Designing a nanobody against a Promicromonospora methyltransferase

Our target is a methyltransferase family protein from Promicromonospora, or possibly one domain of it.

Its sequence is: MAAPSAVPTLIPAVSSAPPDLLSILDINRAAYDILARTYKGTAAVRQENAKKWLIQRLPEITTAGQRTALDVGCADGTHSRVLSALGYTVTGVDFSAQMISAARELTDDPTLPNKPSLLHGEFLAGRYVDEDGTRARIDGARFDLVLATAFVHLFPPDADDDAVRKVLSHVAPGGTALLSTTAAMSNRRGLELKVGAGGQVARRWRNHYTLEYFVWLVREAARDVFGVKVPVRPWVVVDPDSEGKLWVDVVVTRPA

The binder is a 119-residue nanobody that starts as: QVQLVESGGGLVQAGGSLRLSCAASGSIFANNIYGWYRQAPGKQRELVAAIDSLGLVDYADSVKGRFTISRDNAKNTVYLQMNSLKPGDTAVYYCNLVLYFPANADDYWGQGTQVTVSS

Folding the sequences together gives this model.
Amino acid sequence: MAAPSAVPTLIPAVSSAPPDLLSILDINRAAYDILARTYKGTAAVRQENAKKWLIQRLPEITTAGQRTALDVGCADGTHSRVLSALGYTVTGVDFSAQMISAARELTDDPTLPNKPSLLHGEFLAGRYVDEDGTRARIDGARFDLVLATAFVHLFPPDADDDAVRKVLSHVAPGGTALLSTTAAMSNRRGLELKVGAGGQVARRWRNHYTLEYFVWLVREAARDVFGVKVPVRPWVVVDPDSEGKLWVDVVVTRPA
Amino acid sequence: QVQLVESGGGLVQAGGSLRLSCAASGSIFANNIYGWYRQAPGKQRELVAAIDSLGLVDYADSVKGRFTISRDNAKNTVYLQMNSLKPGDTAVYYCNLVLYFPANADDYWGQGTQVTVSS
């Protein structure tokens, strides 16, 4: 039985070939630095929507004293702050200096019981700087919840597979990963212009996955990383912040 | 640093055309994006059209098929050809330039030019 088509069709920009991994990460880092400048005016609405979204999808903290979470590609810390308010001990990572700066500002909130630890660095390289300027690593760390929303689609070919595998490698036994991307009618990828929540335009590399391809990508990664086949269950949901945009949410549990 | 000067705005009857220009001066790095934004009274500023240094374009749905963005790299100038204008296109139009430096990115805005479309 042949595997589904694993290679998204490229939608060429003027440059017909994708740059190498480091060039694409630089393009996307610059894009999110620009987009961060206009995010501030939408933070409250996004946080309320994120709370509703997370509560519907996450195990409740009922009897445990502490549960840990990793927010991969945390941007301005919206999901990290919601998880902290729900009782998680949160580590958030993002490669955009401007997003992490915004996240640190918004997280300086005396009402948060466990302020997220926010690390600036590139996820595949795994080298970070904390808020004190100290080098930090999370190699080998495992979390009860690993969140990767709107994240893996920003990597070039093969590196998006590596990113999914690394996300899953951080899931503790019995833990859960939640990954999401937009649902596309066909697999495609390339450079595109993005208009951020605050209206600013930036250029980024992006994969657009069908539901079937994204599920396949996660399922293959989970088999390899967990060493066993696990269920991968997708949902397609309407984006509360953007009419007509559909999301694919995927939840994967690592066996105990 | 970088300065942007818009021109070409004015009063036009519905169905008419205007061409906006935005001349950029200063240190204009080749890796960049020009954008045209507009803001009507009482409304949020919105992207109308964008074009990057590779020729990738994007348009707001409300202007697709009527507006065309183009650029002349030799003159560091971006243009917005606006055809089949409607009263709803009335706004101040702003030029935006995003520059990608080796370690960061920065953006610059023009002062805006008024476009008024009468019925």

The modelled site brings together target Ile34 and Arg37 in helical structure, strand residues between Leu191 and Arg203, and loop residues Pro12, Val14 and Ser242. Numbering runs sequentially along each chain and follows no antibody scheme. Every structure and outcome here comes from computer prediction, with nothing measured at the bench.

Each design makes one mutation in the incumbent, the best binder so far. For now that is the starting nanobody, which the model cannot place on the target with confidence.

We begin in CDR2 with Leu56→Phe, where the leucine has no contacts we can trust. Predicted binding is weaker, and we keep leucine. The pose is still uncertain, so it offers no explanation.

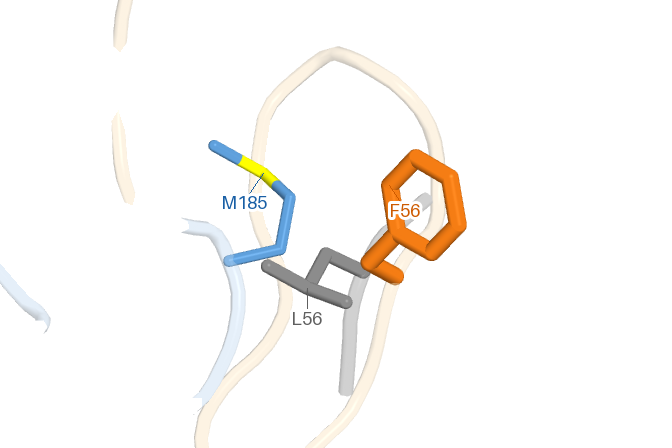
Leu56→Phe near target Met185, with the old binder laid onto the new pose and, as in all close-ups, the old side chain gray, the new one orange and target residues blue. Each close-up shows one of several predicted models, with close polar atoms joined by dashes; the text goes by what most predictions agree on, which may be fewer bonds.

Ala50→Ile enlarges another CDR2 residue whose contacts are unknown. This design ranks lower and is dropped. Again, there is no reliable placement from which to read a cause.

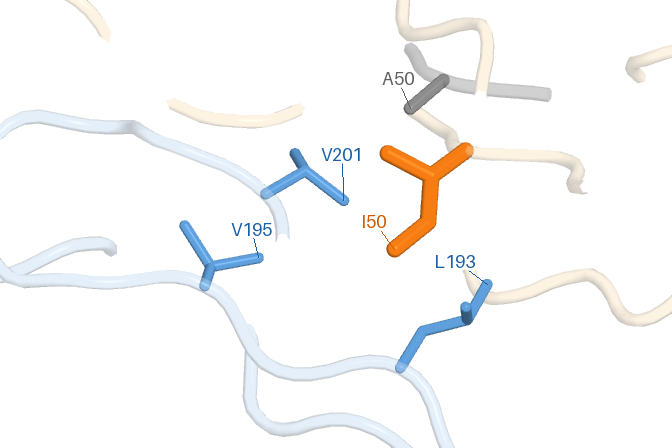
Ala50→Ile with target Leu193, Val195 and Val201.

Asp58→Tyr exchanges a CDR2 carboxylate, also without established partners, for an aromatic ring. The result is a large predicted gain, and this becomes the incumbent. The nanobody now has a credible pose, with Tyr58 lying against target Leu193 and Val195. Those hydrophobic strand residues probably welcome a broad ring, whereas burying aspartate would strip its water with no opposite charge to compensate.

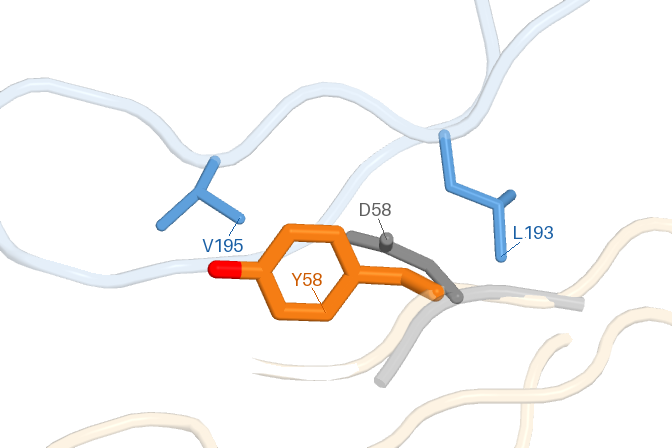
Asp58→Tyr with target Leu193 and Val195.

In CDR3 we make Val98→Leu, where the valine only grazes target Ile34, Gln200 and Val201. The design is a better predicted binder and takes over as incumbent. Leu98 rests against Ile34, suggesting that its extra reach turns a marginal contact into a snug one. The gain comes even though binder Leu47 loses its packing with target Val201, binder Asp106 its salt bridge to Arg37, and binder Asp107 its hydrogen bond to Gln200.

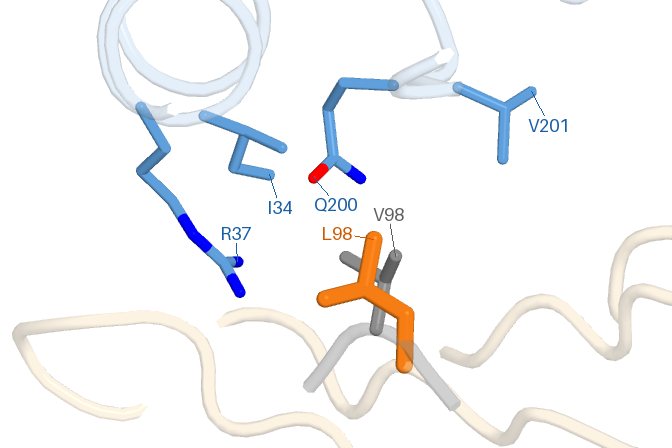
Val98→Leu with target Ile34, Arg37, Gln200 and Val201.

Tyr100→Arg replaces a CDR3 ring that leans on target Ile34 and hydrogen-bonds to the backbone of Arg203. Predicted binding is much weaker, so tyrosine stays. The arginine still contacts Ile34, but the hydrogen bond is gone. Binder Ala105 also loses Ile34, while binder Leu47 regains Val201. A positive charge may be unwelcome between a hydrophobic side chain and the target's own arginine.

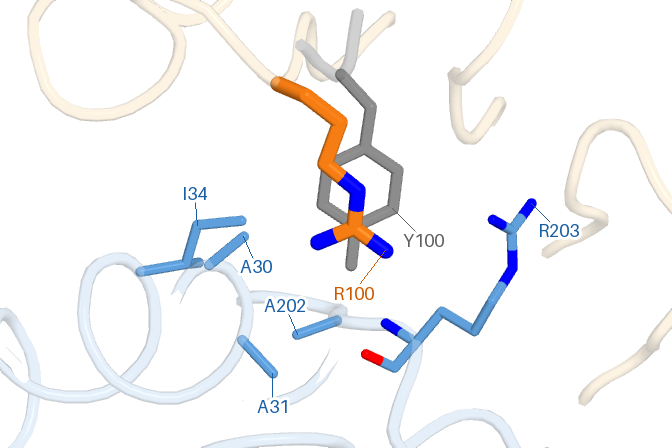
Tyr100→Arg with target Ala30, Ala31, Ile34, Ala202 and Arg203.

Over in CDR1, Asn31→Ser shortens a residue that hydrogen-bonds to target Arg203. The ranking is essentially unchanged, and the incumbent stands. Serine only brushes Arg203, but binder Tyr100 gains a hydrogen bond to that residue, which may make up the difference.

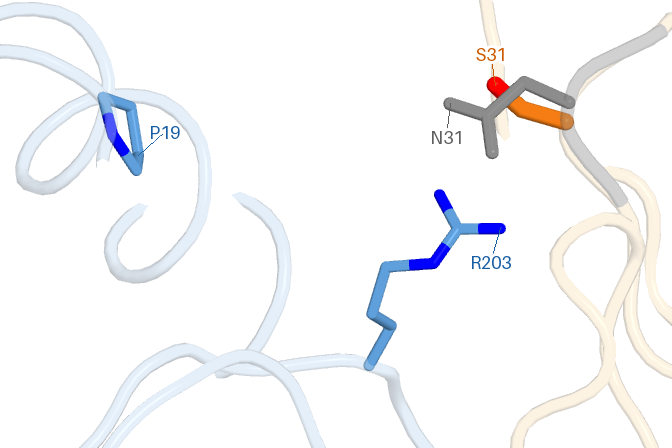
Asn31→Ser with target Pro19 and Arg203.

Asp52→Gly removes a CDR2 side chain that sits against target Leu193 and Arg203 and forms a salt bridge with the arginine. This brings a large predicted loss and is discarded. The model can no longer settle on a pose. The charge pair may anchor the loop, although glycine also removes packing and makes the backbone more flexible.

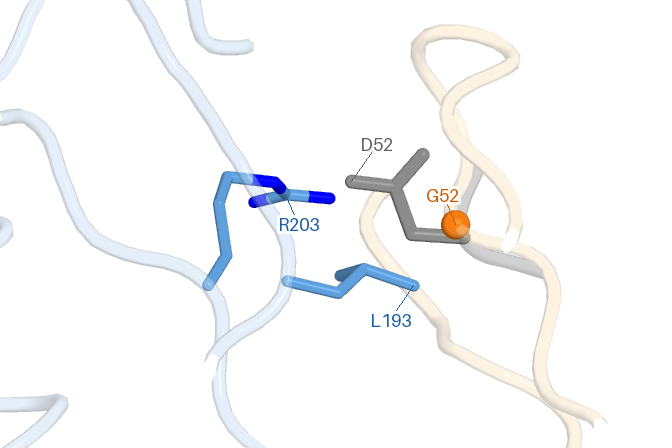
Asp52→Gly with target Leu193 and Arg203, the variant laid onto the earlier design's pose.

Asp52→Glu lengthens that same partner of Leu193 and Arg203 by a methylene group. Predicted binding holds level, and we stay with aspartate. Glutamate preserves both the packing and the salt bridge. Around it, binder Asn31 and Ser53 lose their hydrogen bonds to Arg203 and binder Leu54 loses its packing there, while binder Tyr100 gains a hydrogen bond to Arg203 and framework Tyr37 meets target Gly199. Taken with glycine, this suggests that having an acid here matters more than its exact length.

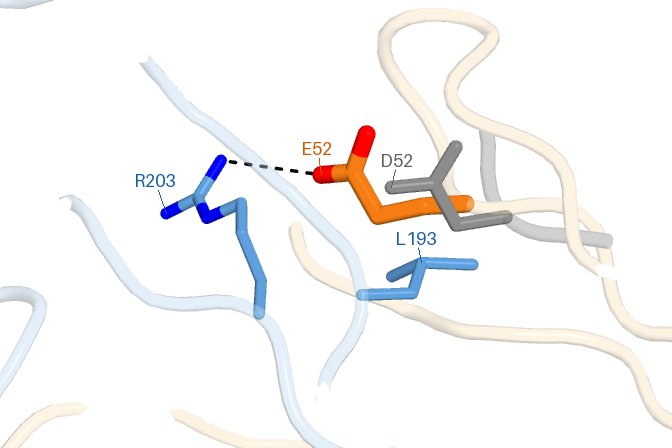
Asp52→Glu with target Leu193 and Arg203.

Tyr100→Leu returns us to the ring that contacts target Ile34 and bonds to the Arg203 backbone. This mutation is expected to enhance affinity, and it gives us a new incumbent. Yet leucine makes only glancing contact with Ile34 and Arg203, so the contacts do not explain the gain. Perhaps a smaller, uncharged side chain is easier to accommodate. Since leucine also lacks the hydrogen bond, losing that bond is unlikely to be the whole reason arginine fared poorly.

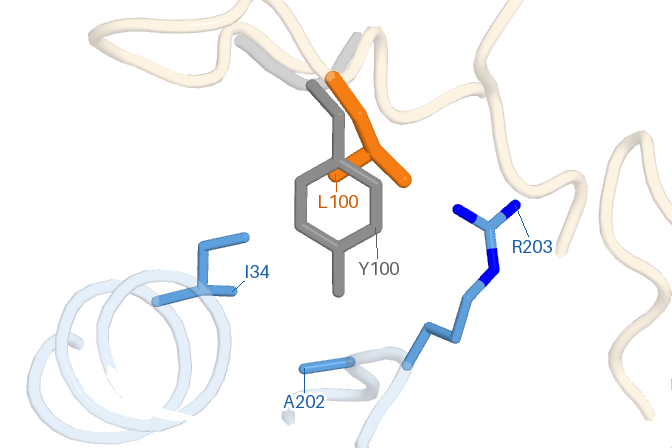
Tyr100→Leu with target Ile34, Ala202 and Arg203.

With Ala50→Val, we alter an alanine that we can now see lightly touching target Leu193 and Val201. The design is a poorer predicted binder, so alanine remains. Valine does press against Val201, but added contact need not mean a better fit. Both isoleucine and valine rank lower here, which suggests little room for a larger, branched side chain.

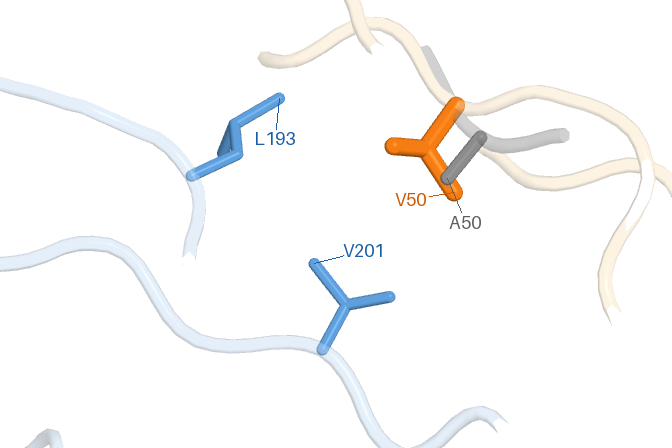
Ala50→Val with target Leu193 and Val201.

Val57→Leu extends a CDR2 residue that just skims target Leu193. There is no appreciable predicted change, and the mutation is left behind. Leucine is just as loosely engaged, so this side chain probably contributes little to the interface.

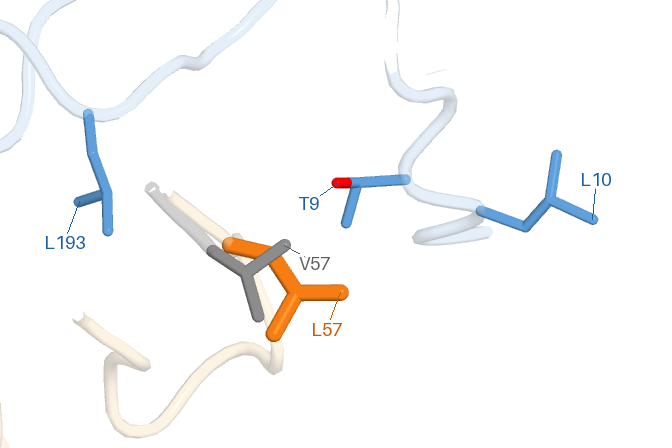
Val57→Leu with target Thr9, Leu10 and Leu193.

Leu98→Ile swaps the leucine nestled against target Ile34 for its isomer. It ranks lower, and we retain leucine. Isoleucine has only faint contact with Ile34 and Val201, and binder Leu56 loses its packing against Arg203. Like the original valine, isoleucine branches next to the backbone, a shape that seems less able to meet the helix.

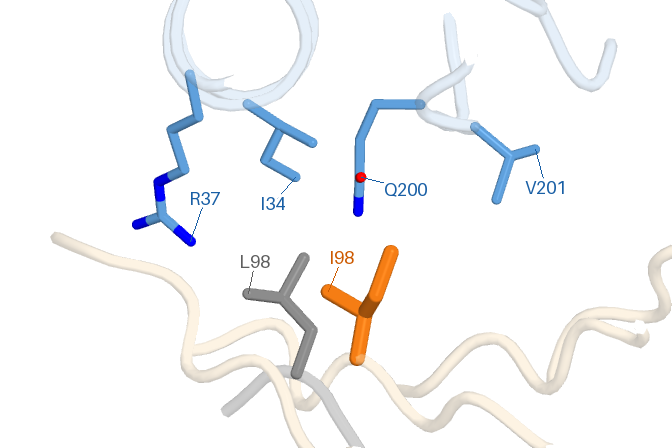
Leu98→Ile with target Ile34, Arg37, Gln200 and Val201.

Leu98→Tyr puts a ring in place of that same partner of Ile34. This is expected to reduce affinity and is not carried forward. Tyrosine keeps the Ile34 contact and even adds a hydrogen bond to target Arg37, so contacts alone do not account for the loss. One possibility is that the bulkier, rigid ring fits less comfortably than leucine.

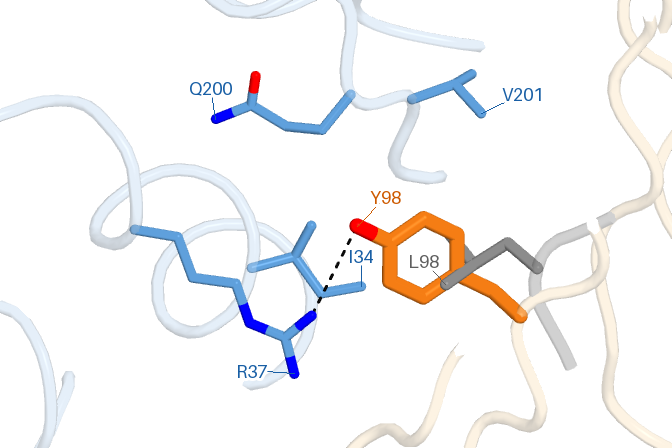
Leu98→Tyr with target Ile34, Arg37, Gln200 and Val201.

Gly55→Phe adds a large side chain at a CDR2 position with no consistent target contact. The design ranks about level with the incumbent, which we keep. The ring finds no lasting partner either, presumably leaving it little to contribute.

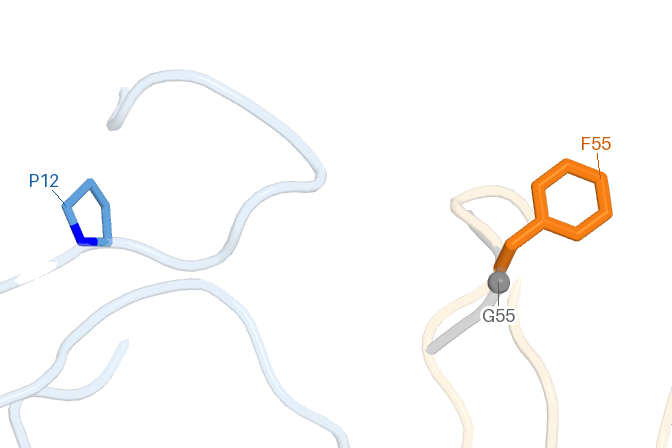
Gly55→Phe with target Pro12.

Asn31→Val makes the CDR1 hydrogen-bond partner of target Arg203 nonpolar. Here we have a predicted loss, and asparagine stays. Valine scarcely reaches Arg203, and both the hydrogen bond from binder Ser53 and the packing from binder Leu54 to that arginine disappear. Serine gave up the direct bond without a penalty, so the difference may lie in valine's disturbance of its neighbours.

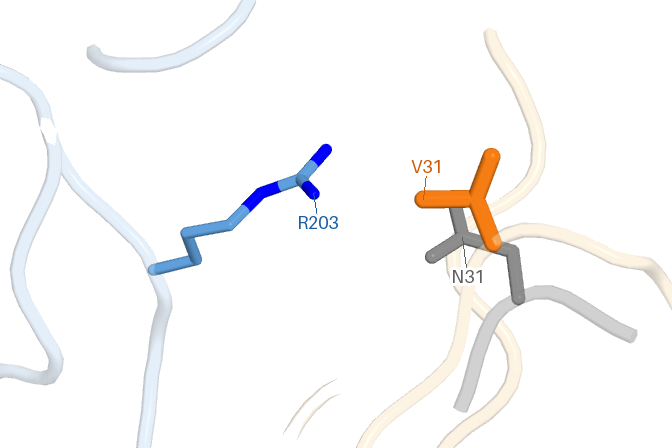
Asn31→Val with target Arg203.

Ile51→Phe enlarges a CDR2 residue that has only slight contact with target Leu193. The design ranks far lower and is set aside. Phenylalanine engages Leu193 no more closely, the pose shifts, and binder Ala105 loses its contact with target Ile34. This position usually faces into a nanobody's core, so the ring may disturb the support beneath the loop.

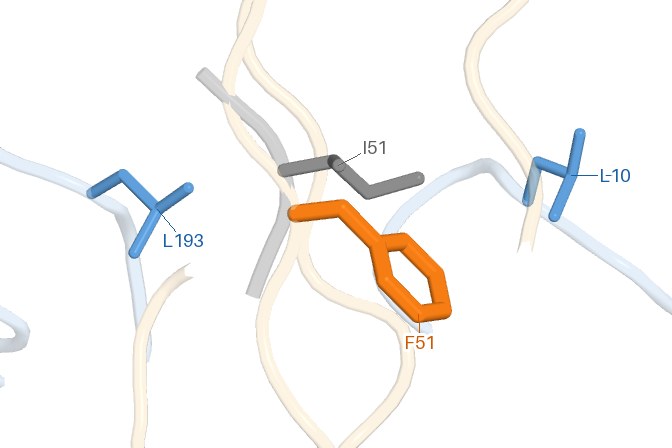
Ile51→Phe with target Leu10 and Leu193.

Ala105→Asn changes a CDR3 residue that lies against target Ile34 and hydrogen-bonds through its own backbone to Arg37. Predicted binding is about the same, so we keep alanine. Asparagine maintains both interactions, although binder Leu56 loses its packing against Arg203. A backbone bond needs no particular side chain, which may explain the tolerance.

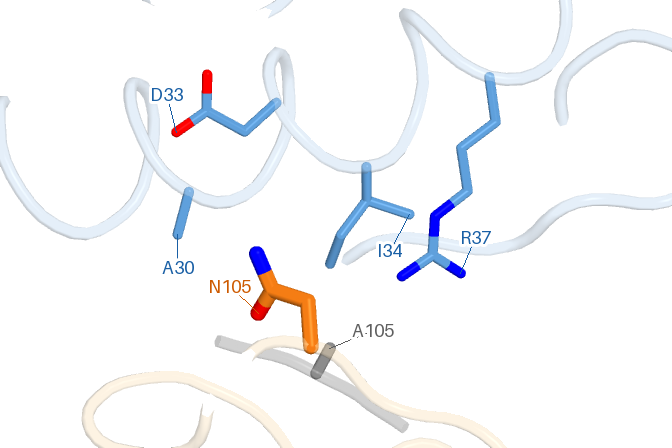
Ala105→Asn with target Ala30, Asp33, Ile34 and Arg37.

The best design overall therefore carries Asp58→Tyr, Val98→Leu and Tyr100→Leu. It ranks far above the starting nanobody and has a confidently predicted interface.

Its sequence is: QVQLVESGGGLVQAGGSLRLSCAASGSIFANNIYGWYRQAPGKQRELVAAIDSLGLVYYADSVKGRFTISRDNAKNTVYLQMNSLKPGDTAVYYCNLLLLFPANADDYWGQGTQVTVSS

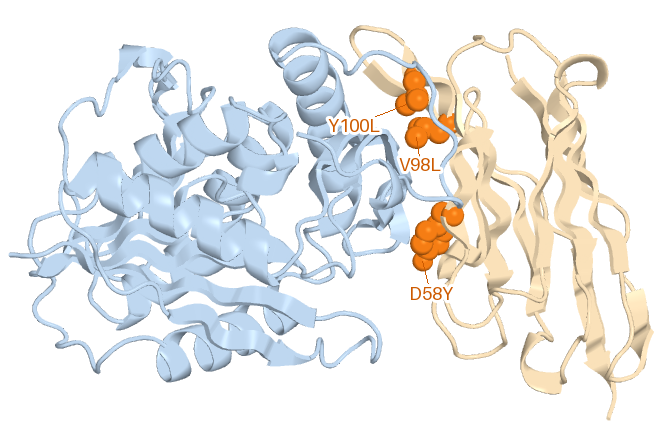
The whole final complex, with the target pale blue, the binder pale orange and the side chains that differ from the start as orange spheres.

So what does this target want? Along its strands, the predictions favor hydrophobic cover, notably an aromatic ring at binder position 58 over target Leu193 and Val195. Binder Leu47 adds contact with Val195 and Val201, Ile33 with Val201 and Ala202, and Tyr37 bonds to the Gly199 backbone, though none of these binder residues was varied. Binder Leu56 spans target Pro12, Leu191, Glu192, Leu193 and Arg203.

At target Arg203, the predictions favor an acid at binder position 52, either aspartate or glutamate, and a small polar residue at 31. Binder Ser53 supplies a further hydrogen bond, and Leu54 lies against both the arginine and target Val14. By the helix, they favor leucine at binder position 98 against Ile34, and leucine at 100 despite its light contact. Binder position 105 meets Ile34 and Arg37 with either alanine or asparagine.

The choices they disfavor in the binder are glycine at 52, arginine at 100 and phenylalanine at 51, and less severely, larger branched residues at 50, valine at 31, phenylalanine at 56, and valine, isoleucine or tyrosine at 98. Extra bulk at 55 or 57 brings no predicted benefit. In these models, a side chain that suits its space and its neighbours counts for more than one that simply adds a contact.